Designing a nanobody against an NfeD-like C-terminal domain

A phenylalanine sits on a strand near the start of the target chain, its aromatic side chain next in sequence to a positively charged arginine. The target is an NfeD-like C-terminal domain-containing protein from Gammaproteobacteria, and the binder is a nanobody of 118 residues. All structures here are computer models, and every effect on binding is predicted from them rather than measured.

Target sequence: MLFRIIELTQGNLNNNHLYLSSIIDLFPADSIGGPNESELGAQLEIHCGIAEPILTDIAGDKKIFRKRSWVGDFFQSHSLSAGNRIIIEKTGINRYHIYPVRA

Starting nanobody: QVKLEESGGGLVQAGGSLRLSCAASGRIFGIDYVGWFRQTPGKERELVAAINWSDGSAHYADSVKGRFTISRDNAKSTVYLQMNSLKPEDTAVYYCAANDRARNTAYWGPGTQVTVSS

Folding the sequences together gives this model.
Amino acid sequence: MLFRIIELTQGNLNNNHLYLSSIIDLFPADSIGGPNESELGAQLEIHCGIAEPILTDIAGDKKIFRKRSWVGDFFQSHSLSAGNRIIIEKTGINRYHIYPVRA
Amino acid sequence: QVKLEESGGGLVQAGGSLRLSCAASGRIFGIDYVGWFRQTPGKERELVAAINWSDGSAHYADSVKGRFTISRDNAKSTVYLQMNSLKPEDTAVYYCAANDRARNTAYWGPGTQVTVSS
């Protein structure tokens, strides 16, 4: 199983975005949709330690997870701030586990 | 291709220490991280520690930070996990993994059992 470790920036926190451009090779090409919900890609199953798994594709313009409402909750539940790091682990064909790591 | 072999697992009492080793053989070009993961039956695998292959920076799970130390010996192509102040909750199979970003794949060792008794 593959993984990537990324460092969070203030931009991630300010916008509740996880920017995937630097790690886009971890995700299936067909999960990258267009900029609008009318152009959804294949759904990914995201496990991040909050209640239910998130189902989302990747928005192709910004290379972020299209569903973003969970991202702020994820940052808060783990007390994450700029300079902190997270691991994104591919655990299945379209299944990912995301959690913090420390320096 | 890369072959990984773990060693150093075993049975230890709570509060004790173990040192795991992960020896790599074969071509290591393209490896960005080497990590230790652990898994108990019926649960998701979790990262324990990872080391950046190029700059030696380390990353730890919260549950082991301050107790475990990952290190690398470049000359031996070996990564170590020093495990101190062991707790029964650390009982798991520990896997070494090398993440090959260039080939978009990962190599895994067969795993070594660590059992911490109270």

Numbering is sequential along each chain, with no antibody scheme. At the start, binder Y33, F37 and N99 gather around that phenylalanine, target F3. Binder R101 forms a salt bridge with target D25 while lying close to the like charge of target R4. The framework also contributes, with binder L47 resting on target I87 and Y99. Every substitution is made in the binder, on the running best, which is initially this starting design.

The first candidate is N99D, in CDR3. The asparagine lies against target F3 and hydrogen-bonds to its backbone. The N99D change is predicted to help binding, and it is carried forward. The aspartate bonds to the backbone of target L2 and F3 and makes a salt bridge with target R4, although binder N104 loses its hydrogen bond to that arginine. The likely benefit is a complementary charge with almost no change in shape.

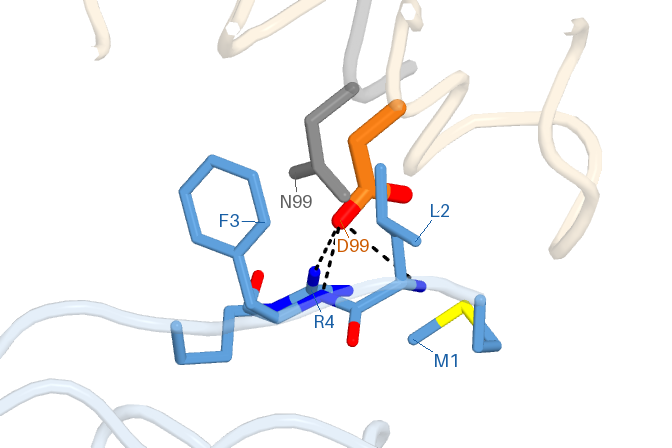
N99D beside target M1, L2, F3 and R4, with the old side chain in gray, the new one in orange and target residues in blue. These views use one predicted model apiece and draw its polar contacts as dashes; only those that persist from model to model count as bonds in the text.

D99E lengthens the aspartate that links the target backbone and R4 by one methylene. Given D99E, the model expects greatly diminished binding. Glutamate keeps the salt bridge but gives up the backbone hydrogen bonds to target L2 and F3. Charge alone seems insufficient, since the carboxylate must also sit at a suitable distance from the backbone. D99 stays.

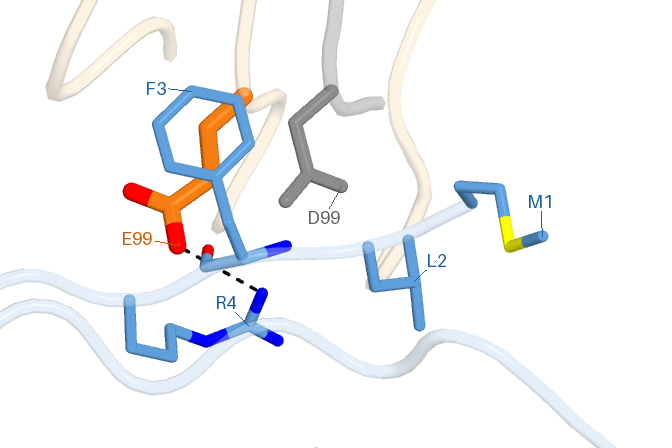
D99E with target M1, L2, F3 and R4.

D32Y replaces a CDR1 aspartate that only grazes target R4. Predicted binding after D32Y is far worse than that of the running best. The tyrosine finds no lasting contact, and elsewhere a salt bridge between binder R45 and target E89 disappears. Because charges act at a distance, the aspartate may be useful near target R4 even with little direct contact.

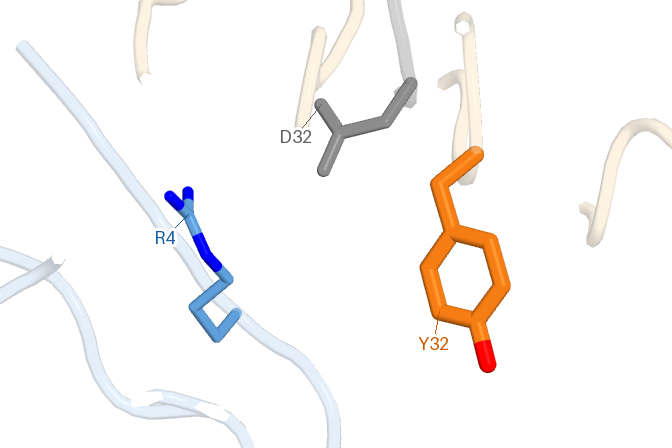
D32Y near target R4.

Y33T/D99Y/T105W changes the tyrosine lying on target F3 and I5, the aspartate paired with target R4, and a threonine that brushes target M1. Against the running best, this variant is predicted to bind far more weakly. The model cannot place it reliably, so there are no new contacts to read. Losing a ring and a charge could both matter, but their effects cannot be separated.

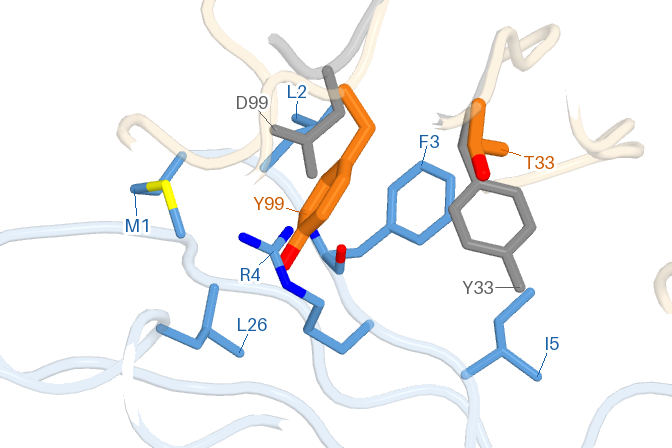
D99Y and Y33T overlaid on the earlier pose, with target M1 through I5 and L26.

N104S shortens a CDR3 residue that, in the running best, rests against target M1. The change helps predicted binding, and S104 joins D99 in the running best. Serine touches the same methionine, so the contacts do not explain the gain. A smaller polar side chain may simply fit this part of the loop more easily.

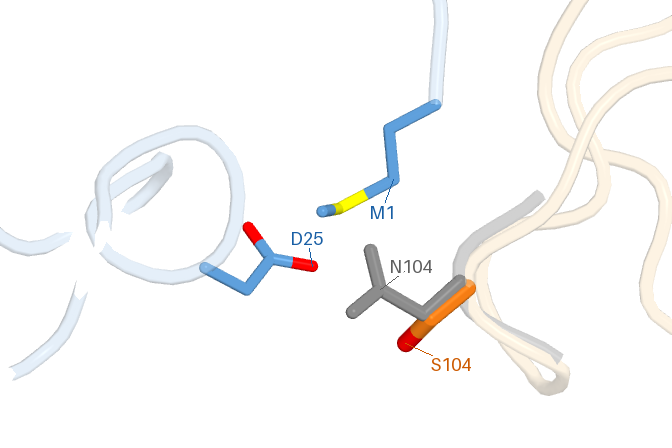
N104S with target M1 and D25.

R101K exchanges one positive residue for another. The arginine lies against target R4, pairs with target D25 and hydrogen-bonds to the backbone of target S22. Given R101K, the model expects sharply diminished binding and finds no dependable arrangement of the complex. Arginine's broad guanidinium group can serve several partners at once, which lysine's amine probably cannot reproduce here.

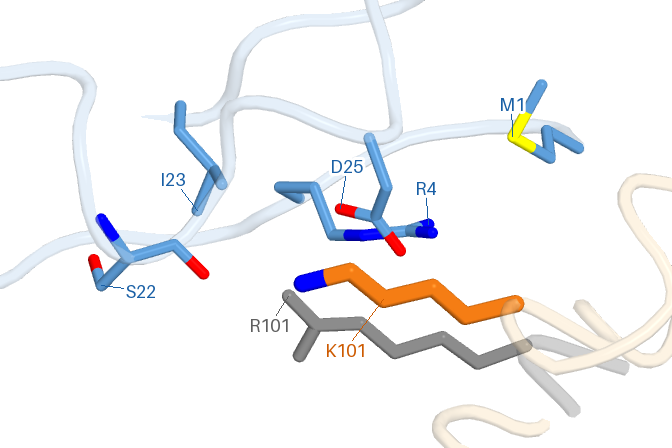
R101K overlaid on the earlier pose, with target R4, S22, I23 and D25.

T105L puts leucine in place of the threonine at the fringe of target M1. Modelled binding after T105L is far worse than that of the running best, and the binder's placement becomes uncertain. So marginal a contact does not account for this. Perhaps the loop needs a polar residue here to keep its shape.

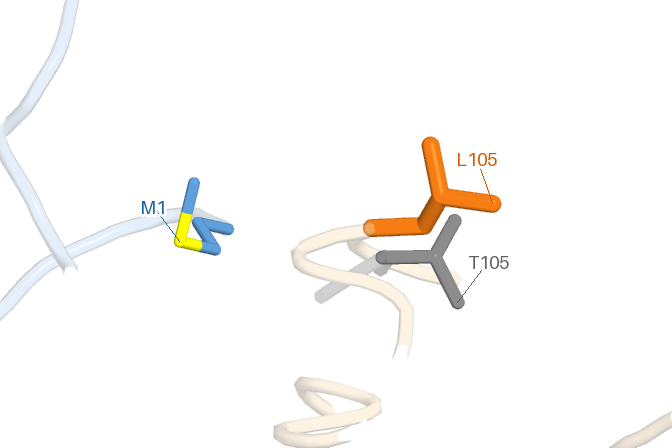
T105L overlaid on the earlier pose, near target M1.

Y33F removes the hydroxyl from the ring that covers target F3 and I5. Compared with the running best, this variant is expected to bind much more weakly. Phenylalanine still covers the same residues, leaving the result unexplained by the contacts. The hydroxyl might support the binder's own loops or suit a partly exposed position.

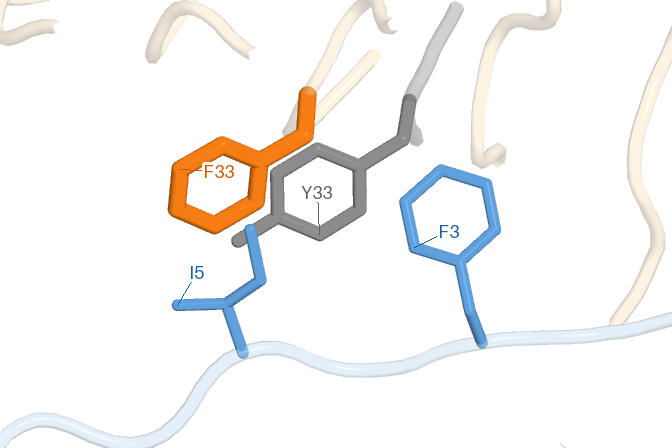
Y33F with target F3 and I5.

A58L/A97S/D99Y alters an alanine with a backbone hydrogen bond to target R85, another alanine that scarcely reaches target L2, and the aspartate that engages target M1 through R4. Together these changes are predicted to hurt binding badly, and no trustworthy complex emerges. Loss of the aspartate is a reasonable suspect, though this candidate does not isolate it.

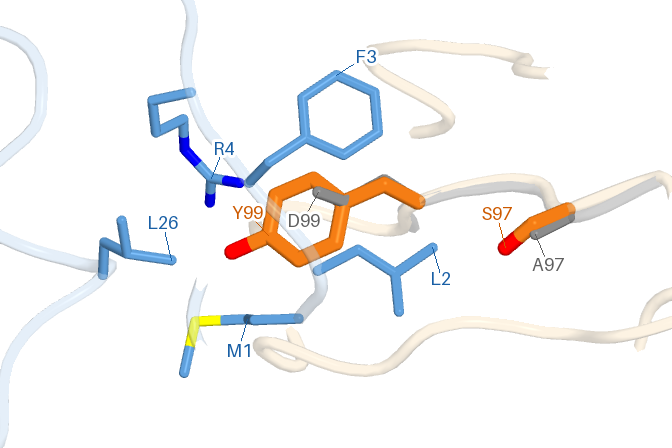
D99Y and A97S overlaid on the earlier pose, with target M1 through R4 and L26.

D99N restores the original amide in place of the carboxylate that meets target R4 and the nearby backbone. Given D99N, the model expects much diminished binding. Asparagine retains the hydrogen bond to target F3 but loses both the bond to target L2 and the salt bridge. As the two side chains are nearly the same size, the comparison points to the carboxylate itself.

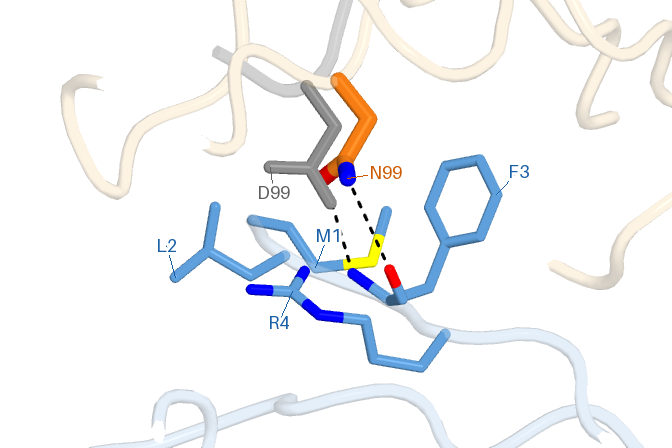
D99N with target M1, L2, F3 and R4.

I28T/A102I/S104N changes two residues with no stable target contact, along with the serine against target M1. Predicted binding after these substitutions is worse than that of the running best. Binder T28 and I102 still make no lasting contact, and N104 still meets the methionine. The decline agrees with the earlier preference for serine, although the other substitutions may contribute.

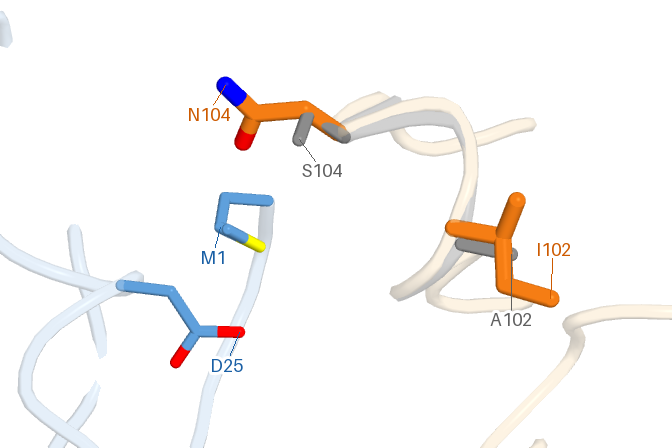
S104N and A102I with target M1 and D25.

D99Y now appears alone, replacing the aspartate that bonds to the backbone of target L2 and F3 and pairs with target R4. Relative to the running best, the variant is predicted to bind far more weakly, with no reliable docking position. A bulky neutral ring probably cannot stand in for a short carboxylate. This substitution could by itself account for the outcomes of the earlier combinations containing it.

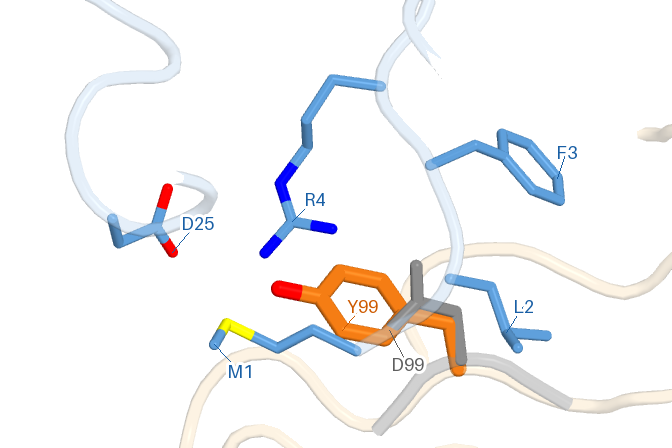
D99Y overlaid on the earlier pose, with target M1 through R4 and D25.

A106V enlarges a CDR3 alanine that sits against target L2. The A106V change is predicted to hurt binding severely, and the model no longer settles on a clear complex. Valine might seem a natural partner for leucine, but its branched side chain probably needs more room than this contact offers.

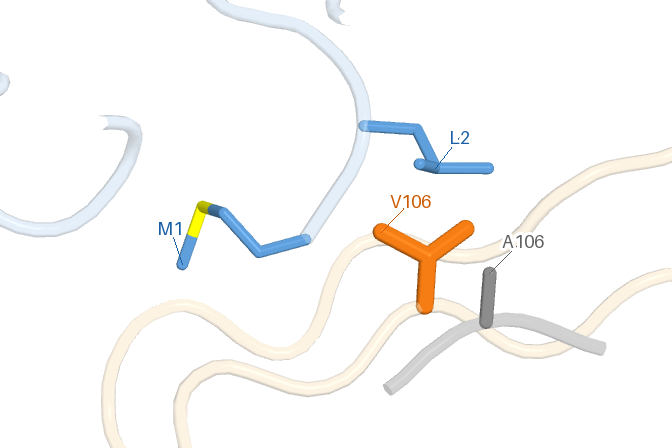
A106V with target M1 and L2.

Y33N/A58W/T105P replaces the ring on target F3 and I5, the alanine bonded through backbone to target R85, and the threonine skimming target M1. Given these substitutions, the model expects greatly diminished binding and yields no credible placement. Lost aromatic packing, added bulk and proline's restriction of the loop are all possible causes.

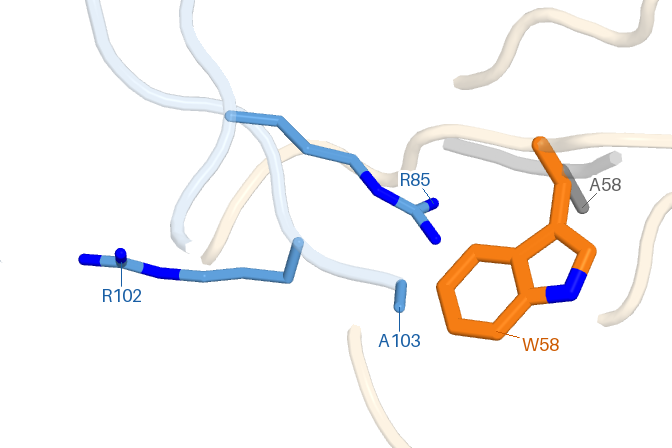
A58W overlaid on the earlier pose, with target R85, R102 and A103.

D32E/A58L/T105Q changes the aspartate just within reach of target R4, the alanine bonded to target R85, and the threonine at the edge of target M1. Predicted binding after D32E/A58L/T105Q is better than that of the running best, so all three are carried forward. Binder E32 forms a salt bridge with target R4, while L58 keeps the backbone bond and Q105 remains marginal. Elsewhere, binder L47 regains a backbone hydrogen bond to target Y99, and some packing against target V101 and R102 is lost. Glutamate's longer reach is an appealing explanation, but no substitution here is tested alone.

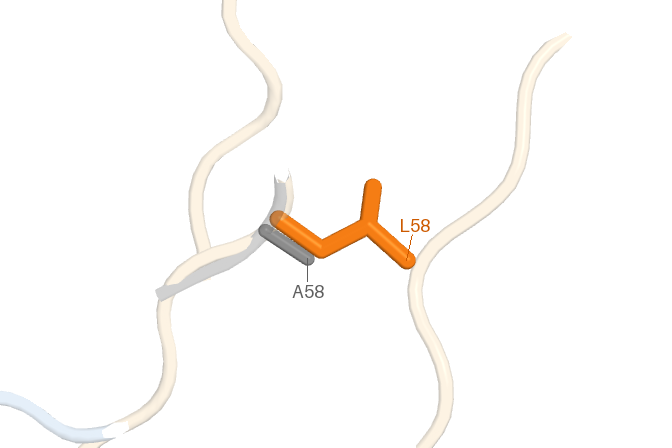
A58L, with no target residue close enough to be drawn.

A50F places a ring on a CDR2 alanine that touches target F3. Against the running best, this variant is expected to bind far more weakly, and its position on the target is unresolved. Binder Y33 and F37 already flank that phenylalanine, so another ring probably crowds the space it occupies.

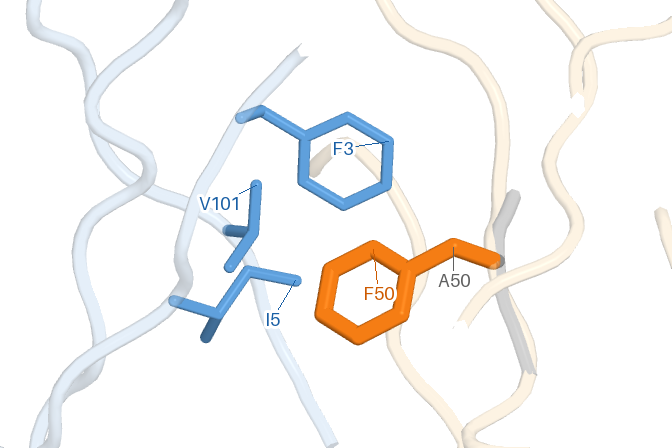
A50F overlaid on the earlier pose, with target F3, I5 and V101.

D99Y/R101Y/S104G replaces the CDR3 partners of target R4, D25 and M1, respectively. The combination is predicted to hurt binding greatly and gives no interface firm enough to interpret. It removes the charges behind this loop's salt bridges, but since D99Y is already damaging alone, it says little about the other two substitutions.

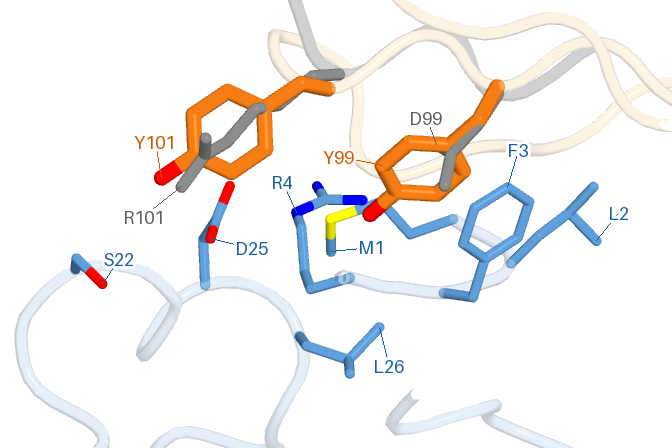
D99Y and R101Y overlaid on the earlier pose, with target M1 through R4, S22, D25 and L26.

A98F enlarges an alanine in only glancing contact with target L2. Given A98F, the model expects strongly diminished binding. The ring gains no steady partner, while neighboring binder D99 loses its contact with target M1 and its hydrogen bond to target L2. The added bulk appears to act indirectly, by disturbing a well-placed neighbor.

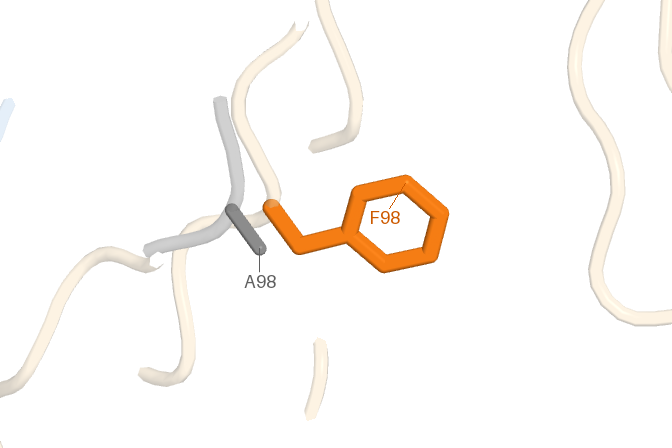
A98F, with no target residue near enough to be shown.

D99R reverses the charge of the aspartate that holds target R4 and the adjacent backbone. Computed binding after D99R is far worse than that of the running best, with no convincing bound arrangement. Arginine would be expected to repel target R4, and its side chain cannot accept hydrogen bonds as aspartate does.

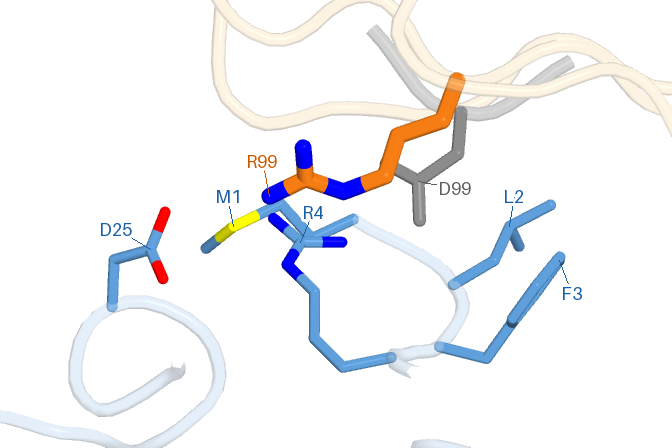
D99R overlaid on the earlier pose, with target M1 through R4 and D25.

The best design overall carries D32E/A58L/D99 in place of the original D32, A58 and N99, together with N104S/T105Q. It is predicted to bind far better than the starting nanobody, and its interface is modelled with confidence.

Final nanobody: QVKLEESGGGLVQAGGSLRLSCAASGRIFGIEYVGWFRQTPGKERELVAAINWSDGSLHYADSVKGRFTISRDNAKSTVYLQMNSLKPEDTAVYYCAADDRARSQAYWGPGTQVTVSS

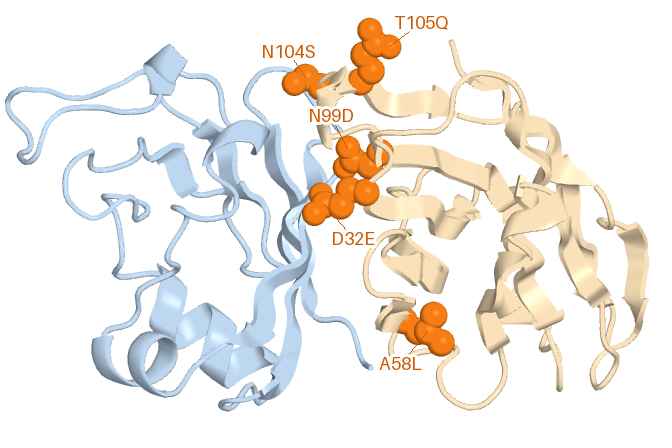
The whole final complex, with the target in pale blue, the binder in pale orange and side chains that differ from the start as orange spheres.

The predictions favor a binder that closely fits the first few residues of the target. The clearest preference is for aspartate at binder position 99, where it meets both the backbone of target L2 and F3 and the charge of target R4. Asparagine, glutamate, tyrosine and arginine all fare much worse in its place. The binder also does best with tyrosine at 33 over target F3 and I5, arginine at 101 facing target S22 and D25, and serine at 104 beside target M1. An acidic residue at 32 and a polar one at 105 appear suitable, though E32, L58 and Q105 are supported only as a group.

Around this center, binder L47 covers target I87 and Y99, binder H59 meets target I5 and R85, and binder E44, R45 and D62 pair with target R95, E89 and R102, respectively. These positions are never varied, so their importance is inferred from the modelled structure alone. The predictions argue against adding bulk at binder A50, A98 or A106, and against assuming that a similar side chain will serve at 33, 99 or 101, where length, shape and hydrogen bonding all seem to count.